# Editing a minibinder against a DUF5335 family protein

An arginine on one of the target's helices marks this site, offering a long, positively charged side chain that can form both salt bridges and hydrogen bonds. The target is a DUF5335 family protein from Microvirga, possibly a single domain of it, and the binder is a 75-residue minibinder. Nothing here was measured in an experiment: every structure and every effect on binding is a computational prediction.

Target sequence: MGIQKLNRDEWRAFCDRISKSVEGKVAEVRIVSPKLGNQTEARWLPFLGLVYDPRKDTIEIALEGLDHTITNPSEFYADESAAGLQNFEIIGADGVREIVTLKSPLIMASRQVAKPT

Starting binder: GKKVSDNVIKRYSVKGDKVKALLFDENDDPAALAIYDKKTGKVELFGVDDFSEYGATEEEFKEYIKEQIQEVLNQ

Co-folded model of the target and the binder:
Amino acid sequence: MGIQKLNRDEWRAFCDRISKSVEGKVAEVRIVSPKLGNQTEARWLPFLGLVYDPRKDTIEIALEGLDHTITNPSEFYADESAAGLQNFEIIGADGVREIVTLKSPLIMASRQVAKPT
Amino acid sequence: GKKVSDNVIKRYSVKGDKVKALLFDENDDPAALAIYDKKTGKVELFGVDDFSEYGATEEEFKEYIKEQIQEVLNQ
Repeated sequence: MGIQKLNRDEWRAFCDRISKSVEGKVAEVRIVSPKLGNQTEARWLPFLGLVYDPRKDTIEIALEGLDHTITNPSEFYADESAAGLQNFEIIGADGVREIVTLKSPLIMASRQVAKPT
Repeated sequence: GKKVSDNVIKRYSVKGDKVKALLFDENDDPAALAIYDKKTGKVELFGVDDFSEYGATEEEFKEYIKEQIQEVLNQ
């Protein structure tokens, strides 16, 4: 378990799974840039949703009172365990890391994969 | 074709003149985001690939979404 790098062809479905699962949850957004270091942009705000648009090549991060558009994201990492999704990280074209941490691990909706056991 | 949920807008936020709304499909799965600017009256959509799957042009779909947003704002 731990941090997994998502393939680009998984990004849209993963964002949609987060959006389905995130109702009523809060998140913190940290931005770490090569120039400015670690900055907290949002602290425990209601998480509305997350959308990857493959045509525009943008990821929209929507929290109550905060909107973040990441243009031409290059990498997308998820920290997922048996307890749920802990955080995820998106790296923009300029090397800026945007790290979204769930206040409590997010239980992700299972897809059509047959359950073990 | 695809259809939207009977209640396509279930989660949204307002900041200033901008409204961000998560769009739900007929299976109640969130699949797209709309940003409505109350000042200009324009809607920008993210995550919609093919409007013909909804039986609409892009402009027709944006107008529908704008009407739905205005309806929830009038609650």

That arginine, the target's Arg12, began in a salt bridge with the binder's Asp49. The binder's first and second strands lay against the target around Leu48 and the stretch from Leu63 to Asp67. Its third strand met the target's helix at Ser19 and Lys20, and its fourth met the target's Lys56 and Glu60. A script chose the edits, all of them in the binder, and each mutant was built on the running best and compared with it.

## The first, third and fourth strands

Tyr12Ile replaced a first-strand tyrosine that only grazed the target's Leu48. Predicted affinity stayed flat, and the starting design remained the running best. Isoleucine made no lasting contact, and although a few contacts appeared elsewhere, the position seemed too peripheral to matter much.

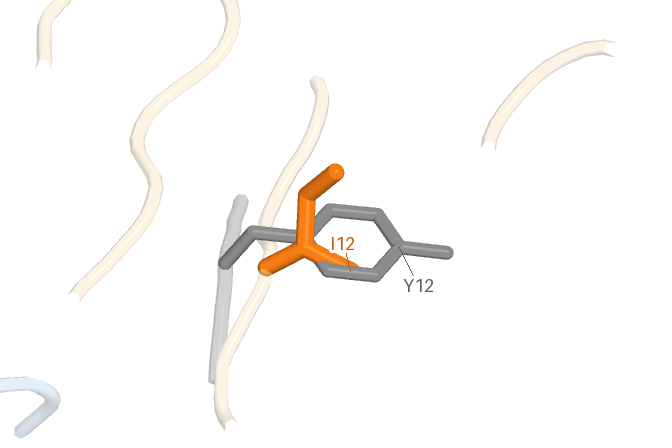
Tyr12Ile, with the old side chain gray and the new one orange; target residues are blue in these close-ups, but none is near enough to appear here. The close-ups each come from a single predicted structure, whose polar contacts are dashed; a bond that most other predictions lack is treated as absent in the text.

Pro30Glu changed a third-strand proline that rested against the target's Ser19 and Lys20. It made predicted binding stronger, and this mutant became the running best. Glu30 formed a salt bridge with the target's Arg12. The backbone of the binder's Ala31 also gained a hydrogen bond to the target's Asp16, and the binder's Phe24 settled against the target's Ser19 and Lys20. The charge pair probably helped, and removing the rigid proline may have let the strand fit the helix more closely.

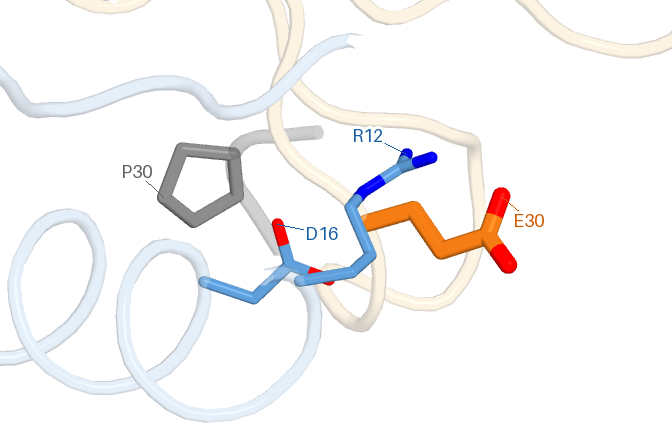
Pro30Glu beside the target's Arg12 and Asp16, with the old binder laid onto the new pose.

Lys42Ser shortened a fourth-strand residue that had no stable contact with the target. Modelled binding afterwards was on par with that of the running best, so the edit was not kept. Serine did not reach the target either.

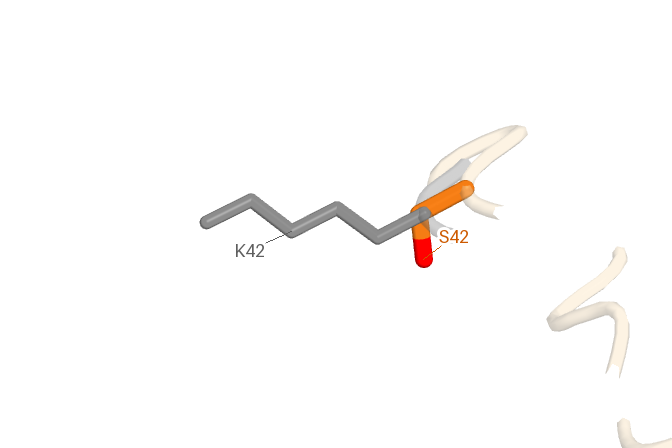
Lys42Ser, with no target residue close enough to be drawn.

Tyr12Trp and Phe46Asn came together, the first at the light contact with the target's Leu48, the second where a fourth-strand ring lay against the target's Lys56 and Glu60. Computed affinity was about level, and neither was retained. Tryptophan still only brushed Leu48, while asparagine hydrogen-bonded to both charged residues. Those bonds may simply have made up for the lost ring.

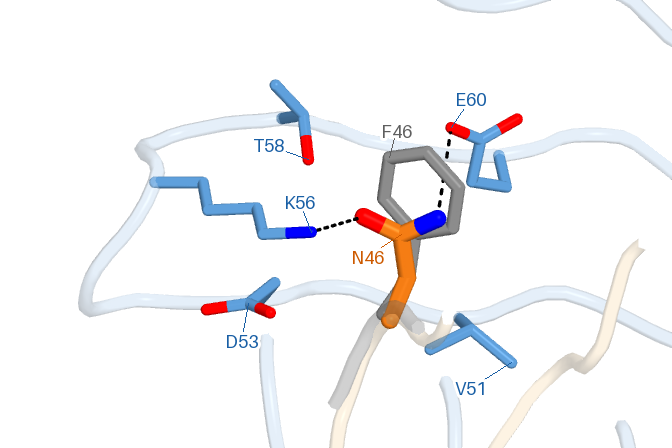
Phe46Asn among the target's Asp53, Lys56, Thr58 and Glu60.

Arg11Val was paired with Ala31Asn. The first-strand arginine had hydrogen-bonded to the target's backbone at Ser19 and Leu48 and formed a salt bridge with its Glu23, while the alanine's backbone bonded to the target's Asp16. The pair made predicted binding much weaker and was dropped. Valine lost touch with the target, asparagine bonded to Ser19 in place of Asp16, and the pose shifted, undoing contacts with the target's Glu64 and Gly65. Valine cannot replace arginine's reach or charge, but either edit could have driven the loss.

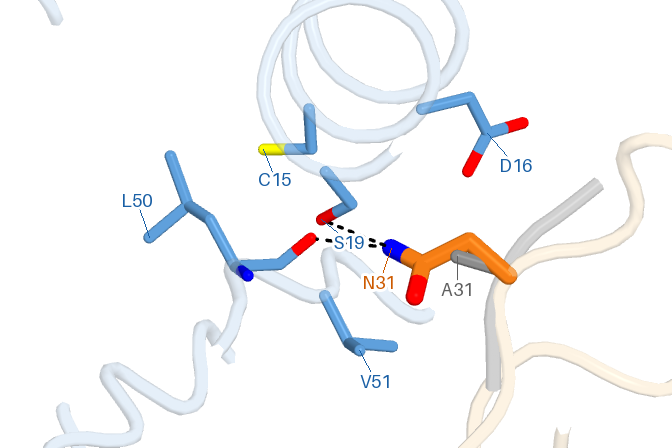
Ala31Asn near the target's Asp16, Ser19 and Val51.

## Position 12 and the end of the fourth strand

Tyr12Trp was then made alone, enlarging the ring that skimmed the target's Leu48. Predicted binding matched that of the running best, which stayed in place. The contact remained marginal, suggesting that Phe46Asn had also been roughly neutral in the earlier pair.

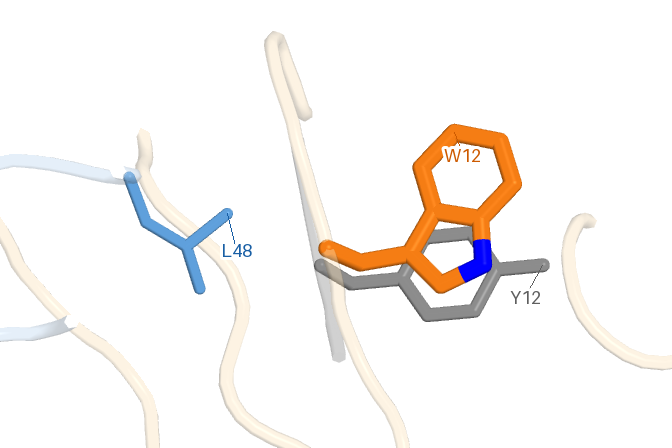
Tyr12Trp next to the target's Leu48.

Phe46Tyr added a hydroxyl to the ring lying against the target's Lys56 and Glu60. Modelled affinity hardly moved, and the edit was left behind. Tyrosine kept the same contacts, and its hydroxyl apparently found no partner.

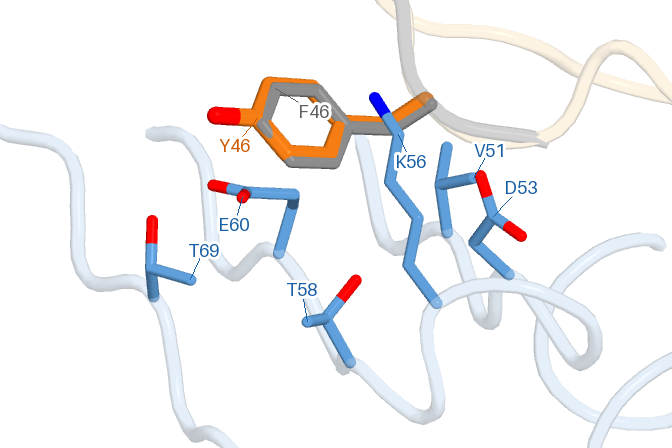
Phe46Tyr with the target's Lys56, Glu60 and Thr69.

Val48Tyr altered a loop residue at the fringe of the target's Asp53 and Arg55. It made no real difference to predicted binding and was not kept. The larger side chain formed no persistent contact, so its extra surface probably went unused.

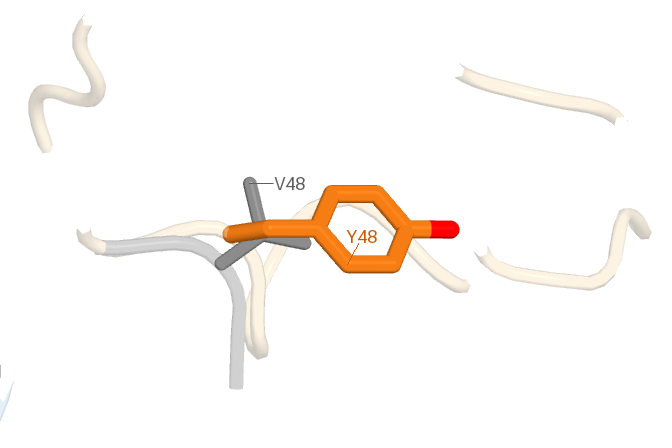
Val48Tyr, with no target residue near enough to be shown.

## The third strand and the target's helix

Asp29Glu and Ala31Arg lengthened two third-strand residues. The aspartate had lightly touched the target's Asp16 and Lys20, and the alanine held the backbone bond to Asp16. Binding after these edits was predicted to be far worse than that of the running best, and both were discarded. Glu29 only brushed Asp16, while Arg31 lay against Asp16, Ser19 and Lys20 without the backbone bond. The binder's Phe24 lost the helix, and its Leu22 lost the target's Gly49. Crowding was a plausible cause, though the pair could not show which edit was responsible.

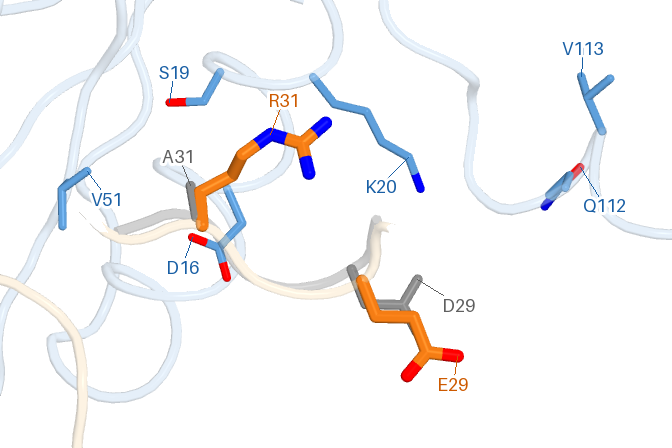
Ala31Arg and Asp29Glu near the target's Asp16, Ser19, Lys20 and Gln112.

Ala31Lys changed only the alanine bonded to the target's Asp16. Computed affinity went down, and alanine stayed. Lysine leaned on the target's Ser19 and Lys20, but the backbone bond vanished, as did the contacts of the binder's Phe24 with those same residues. A long side chain here seemed to displace existing contacts, and it also put a positive charge beside the target's own lysine.

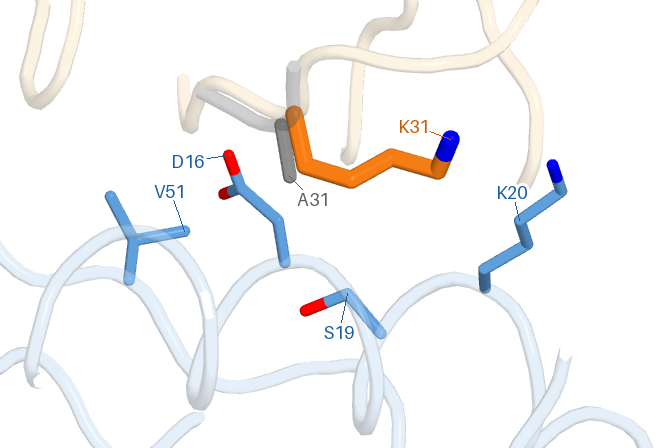
Ala31Lys beside the target's Asp16, Ser19 and Lys20.

Ser13Glu and Ala31His combined a change at the first-strand serine touching the target's Glu64 with another at the alanine bonded to its Asp16. They made predicted binding much weaker and were set aside. Glu13 gained a hydrogen bond to the backbone of the target's Gly65, and His31 kept the Asp16 bond while meeting Ser19 and Lys20, but the binder's Phe24 again lost the helix. Bulk at position 31, repulsion between Glu13 and the target's Glu64, or both may have outweighed the new contacts.

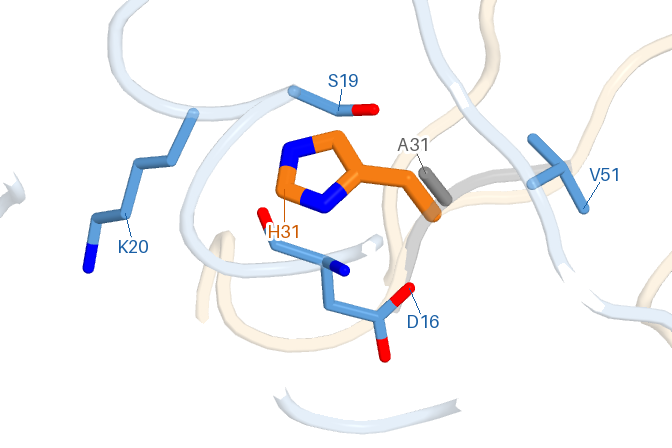
Ala31His facing the target's Asp16, Ser19 and Lys20.

Asp29Gln and Glu44Leu removed two negative charges, one loosely touching the target's Asp16 and Lys20, the other, on the fourth strand, just reaching its Lys56. Modelled binding fell far below that of the running best, and neither was kept. The mutant could not be placed reliably on the target, so its contacts could not be read. Weaker attraction to the target's lysines is only a tentative explanation.

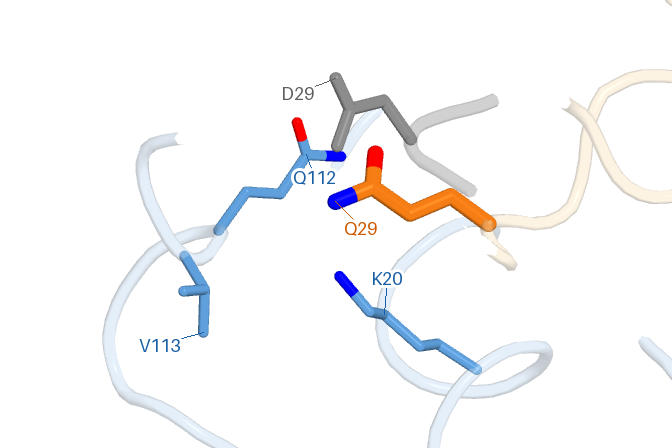
Asp29Gln near the target's Lys20 and Gln112, with the mutant laid onto the earlier design's pose.

## Around the target's Glu60, Glu64 and Asp16

Lys3Ser and Phe46His changed a loop lysine with no regular target contact and the ring against the target's Lys56 and Glu60. Predicted affinity rose sharply, and the mutant became the running best, carrying both edits along with Pro30Glu. Ser3 stayed clear of the target. His46 hydrogen-bonded to Lys56 and Glu60 and still lay against Glu60, while the binder's Phe24 let go of the target's Ser19.

Histidine offers both a flat ring and polar nitrogens, which may suit this charged patch. Asparagine had made similar bonds without a gain, however, so hydrogen bonding alone did not explain the result. Neither edit was tested singly, and the credit belongs to the pair.

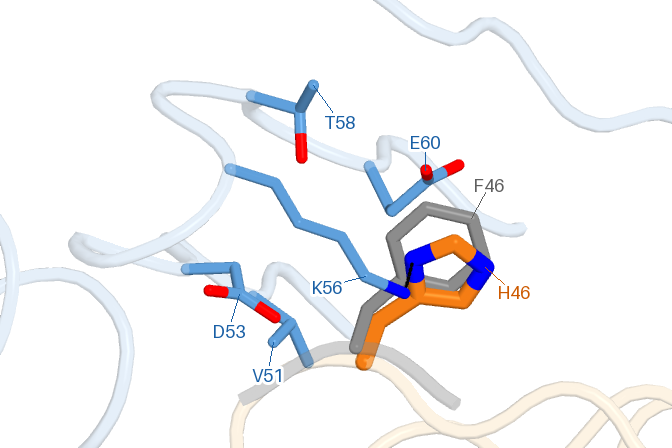
Phe46His among the target's Asp53, Lys56, Thr58 and Glu60.

Ser13Tyr put a large ring in place of the small residue touching the target's Glu64. It made computed binding much weaker and was rejected. Tyrosine reached the target's Ile31, Glu41, Leu66 and His68, but in a shifted pose. The binder's Arg11 lost its bonds to the target's Ser19 and Glu23, and its Lys15 lost the bond to Gly65. The ring probably did not fit the original arrangement.

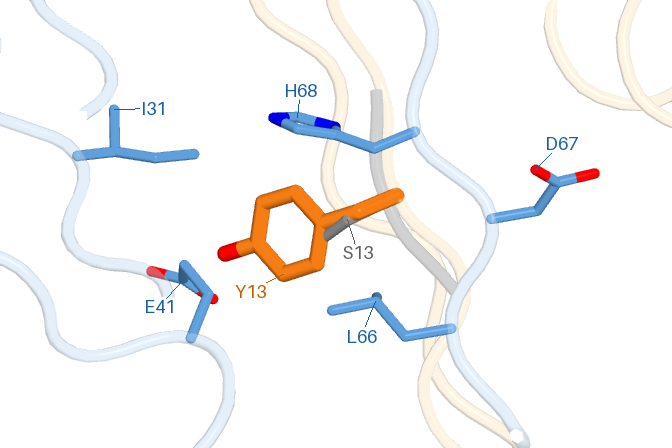
Ser13Tyr with the target's Ile31, Glu41, Leu66 and His68, the old binder laid onto the new pose.

Ala31Arg was made alone, at an alanine whose backbone now bonded to the target's Arg12 as well as Asp16. Binding was predicted to be far worse than that of the running best, so alanine remained. Arginine kept the Asp16 bond and pressed against Ser19 and Lys20, but lost the Arg12 bond. Every larger residue tried here had come with a predicted loss, suggesting little room beside the helix.

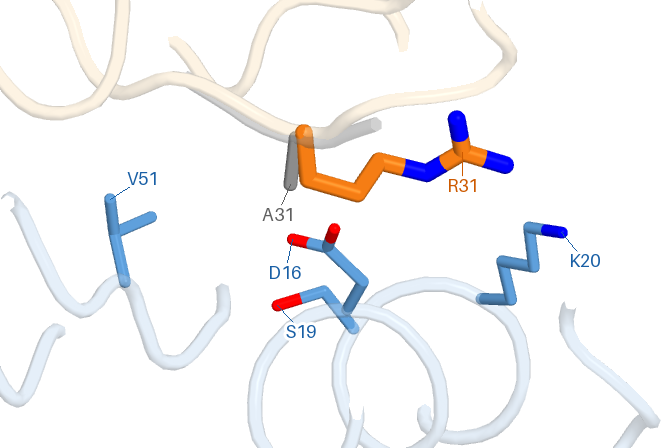
Ala31Arg against the target's Asp16, Ser19 and Lys20.

Arg11Asn and His46Asn replaced the arginine spanning the target's Ser19, Glu23 and Leu48 and the histidine bonded to its Lys56 and Glu60. Modelled affinity declined, and both edits were dropped. Asn11 held only Leu48 and Asn46 only Lys56, while the binder's Lys20 and Leu22 slipped off Leu48. The shorter side chains seemed to bridge their partners less well, though their separate costs were unknown.

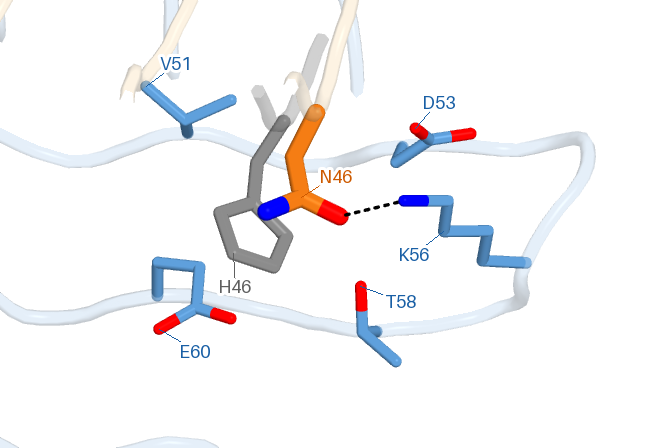
His46Asn near the target's Lys56, Thr58 and Glu60.

## In and around the second strand

Glu26Lys reversed a loop charge at the edge of the target's Lys20 and Gln112, and Ala32Met enlarged a third-strand residue that skimmed its Val51. Together they made predicted binding weaker and were not kept. Lys26 made no stable contact, and Met32 gained little on Val51. Some contacts appeared elsewhere, but salt bridges from the binder's Arg11 and Asp29 to the target's Glu23 and Lys20 broke. Those losses may account for the decline, which could not be assigned to either edit.

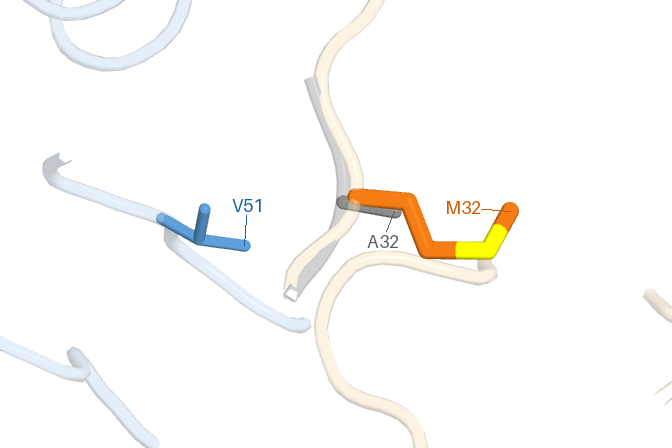
Ala32Met next to the target's Val51.

Phe24Arg and Asp28Glu changed the second-strand ring resting on the target's Lys20 and a loop residue that stood clear of the target. Computed binding was far worse than that of the running best, and both were discarded. Neither new residue held the target, and the binder lost contacts with the target's Arg12, Leu48 and Gly49. Swapping a ring for a positive charge beside a lysine was the likelier cause, but it was not isolated.

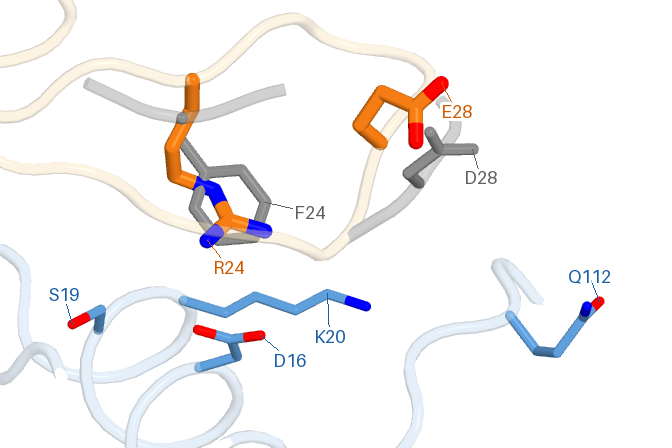
Phe24Arg and Asp28Glu near the target's Asp16, Ser19, Lys20 and Gln112.

Lys20Arg edited the binder's own second-strand lysine, which touched the target's Leu48, hydrogen-bonded to its backbone at Leu63 and Leu66, and formed a salt bridge with its Asp67. Predicted affinity dropped steeply, and lysine was retained. Arginine preserved the salt bridge but lost Leu48 and the backbone bonds, and gains elsewhere did not compensate. Lysine's compact amino group probably fitted among backbone oxygens where arginine's broad, flat tip could not.

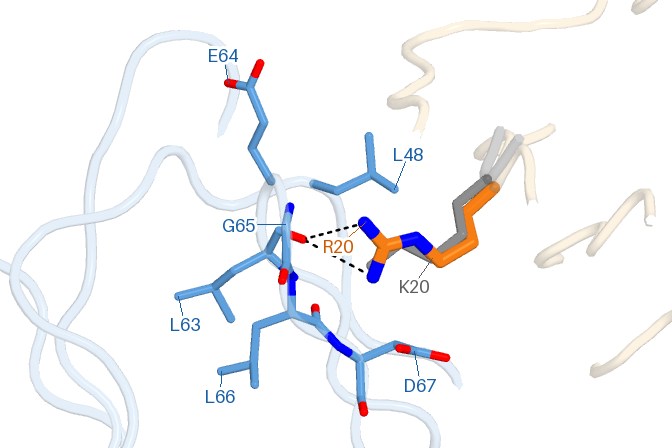
Lys20Arg with the target's Leu48 and the stretch from Leu63 to Asp67.

## The whole interface

The overall best design carried Lys3Ser, Pro30Glu and Phe46His. It was predicted to bind far better than the starting design, and its interface was modelled with confidence.

Final binder: GKSVSDNVIKRYSVKGDKVKALLFDENDDEAALAIYDKKTGKVELHGVDDFSEYGATEEEFKEYIKEQIQEVLNQ

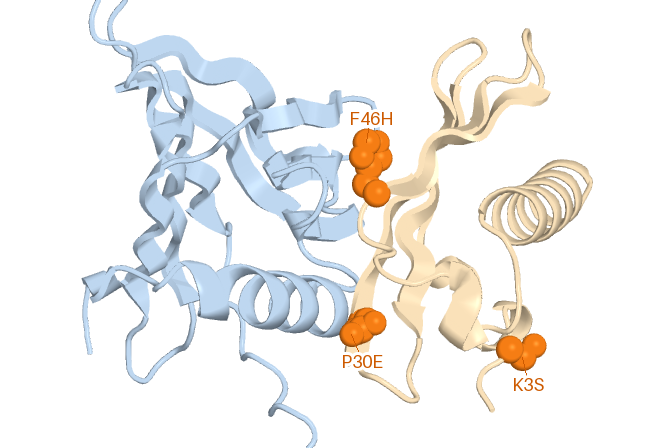
The final complex, with the target pale blue, the binder pale orange and the side chains that differ from the start as orange spheres.

Along the target's helix, the predictions favor acidic partners for its basic residues: the binder's Glu30 and Asp49 for Arg12, and its Asp29 for Lys20, with the ring of its Phe24 alongside. They favor a small alanine at binder position 31, whose backbone bonds to the target's Arg12 and Asp16.

Around the target's Leu48, they favor a long arginine at binder position 11 that also reaches Ser19 and Glu23, a small residue at 13, and specifically lysine at 20 for the backbone near Asp67. At the target's Lys56 and Glu60, the favored design has a polar ring, His46, although its gain came together with Lys3Ser. The binder's Leu22 and Leu33 and the backbone bonds of its Leu45 and Gly47 complete the core of the interface but were never edited.

The edits at binder positions 12, 42 and 48 changed little. What the predictions argue against is bulk at 13 or 31, arginine at 20 and, on the less certain evidence of paired edits, shortening Arg11, replacing Phe24 with a positive residue or removing acids near the target's lysines.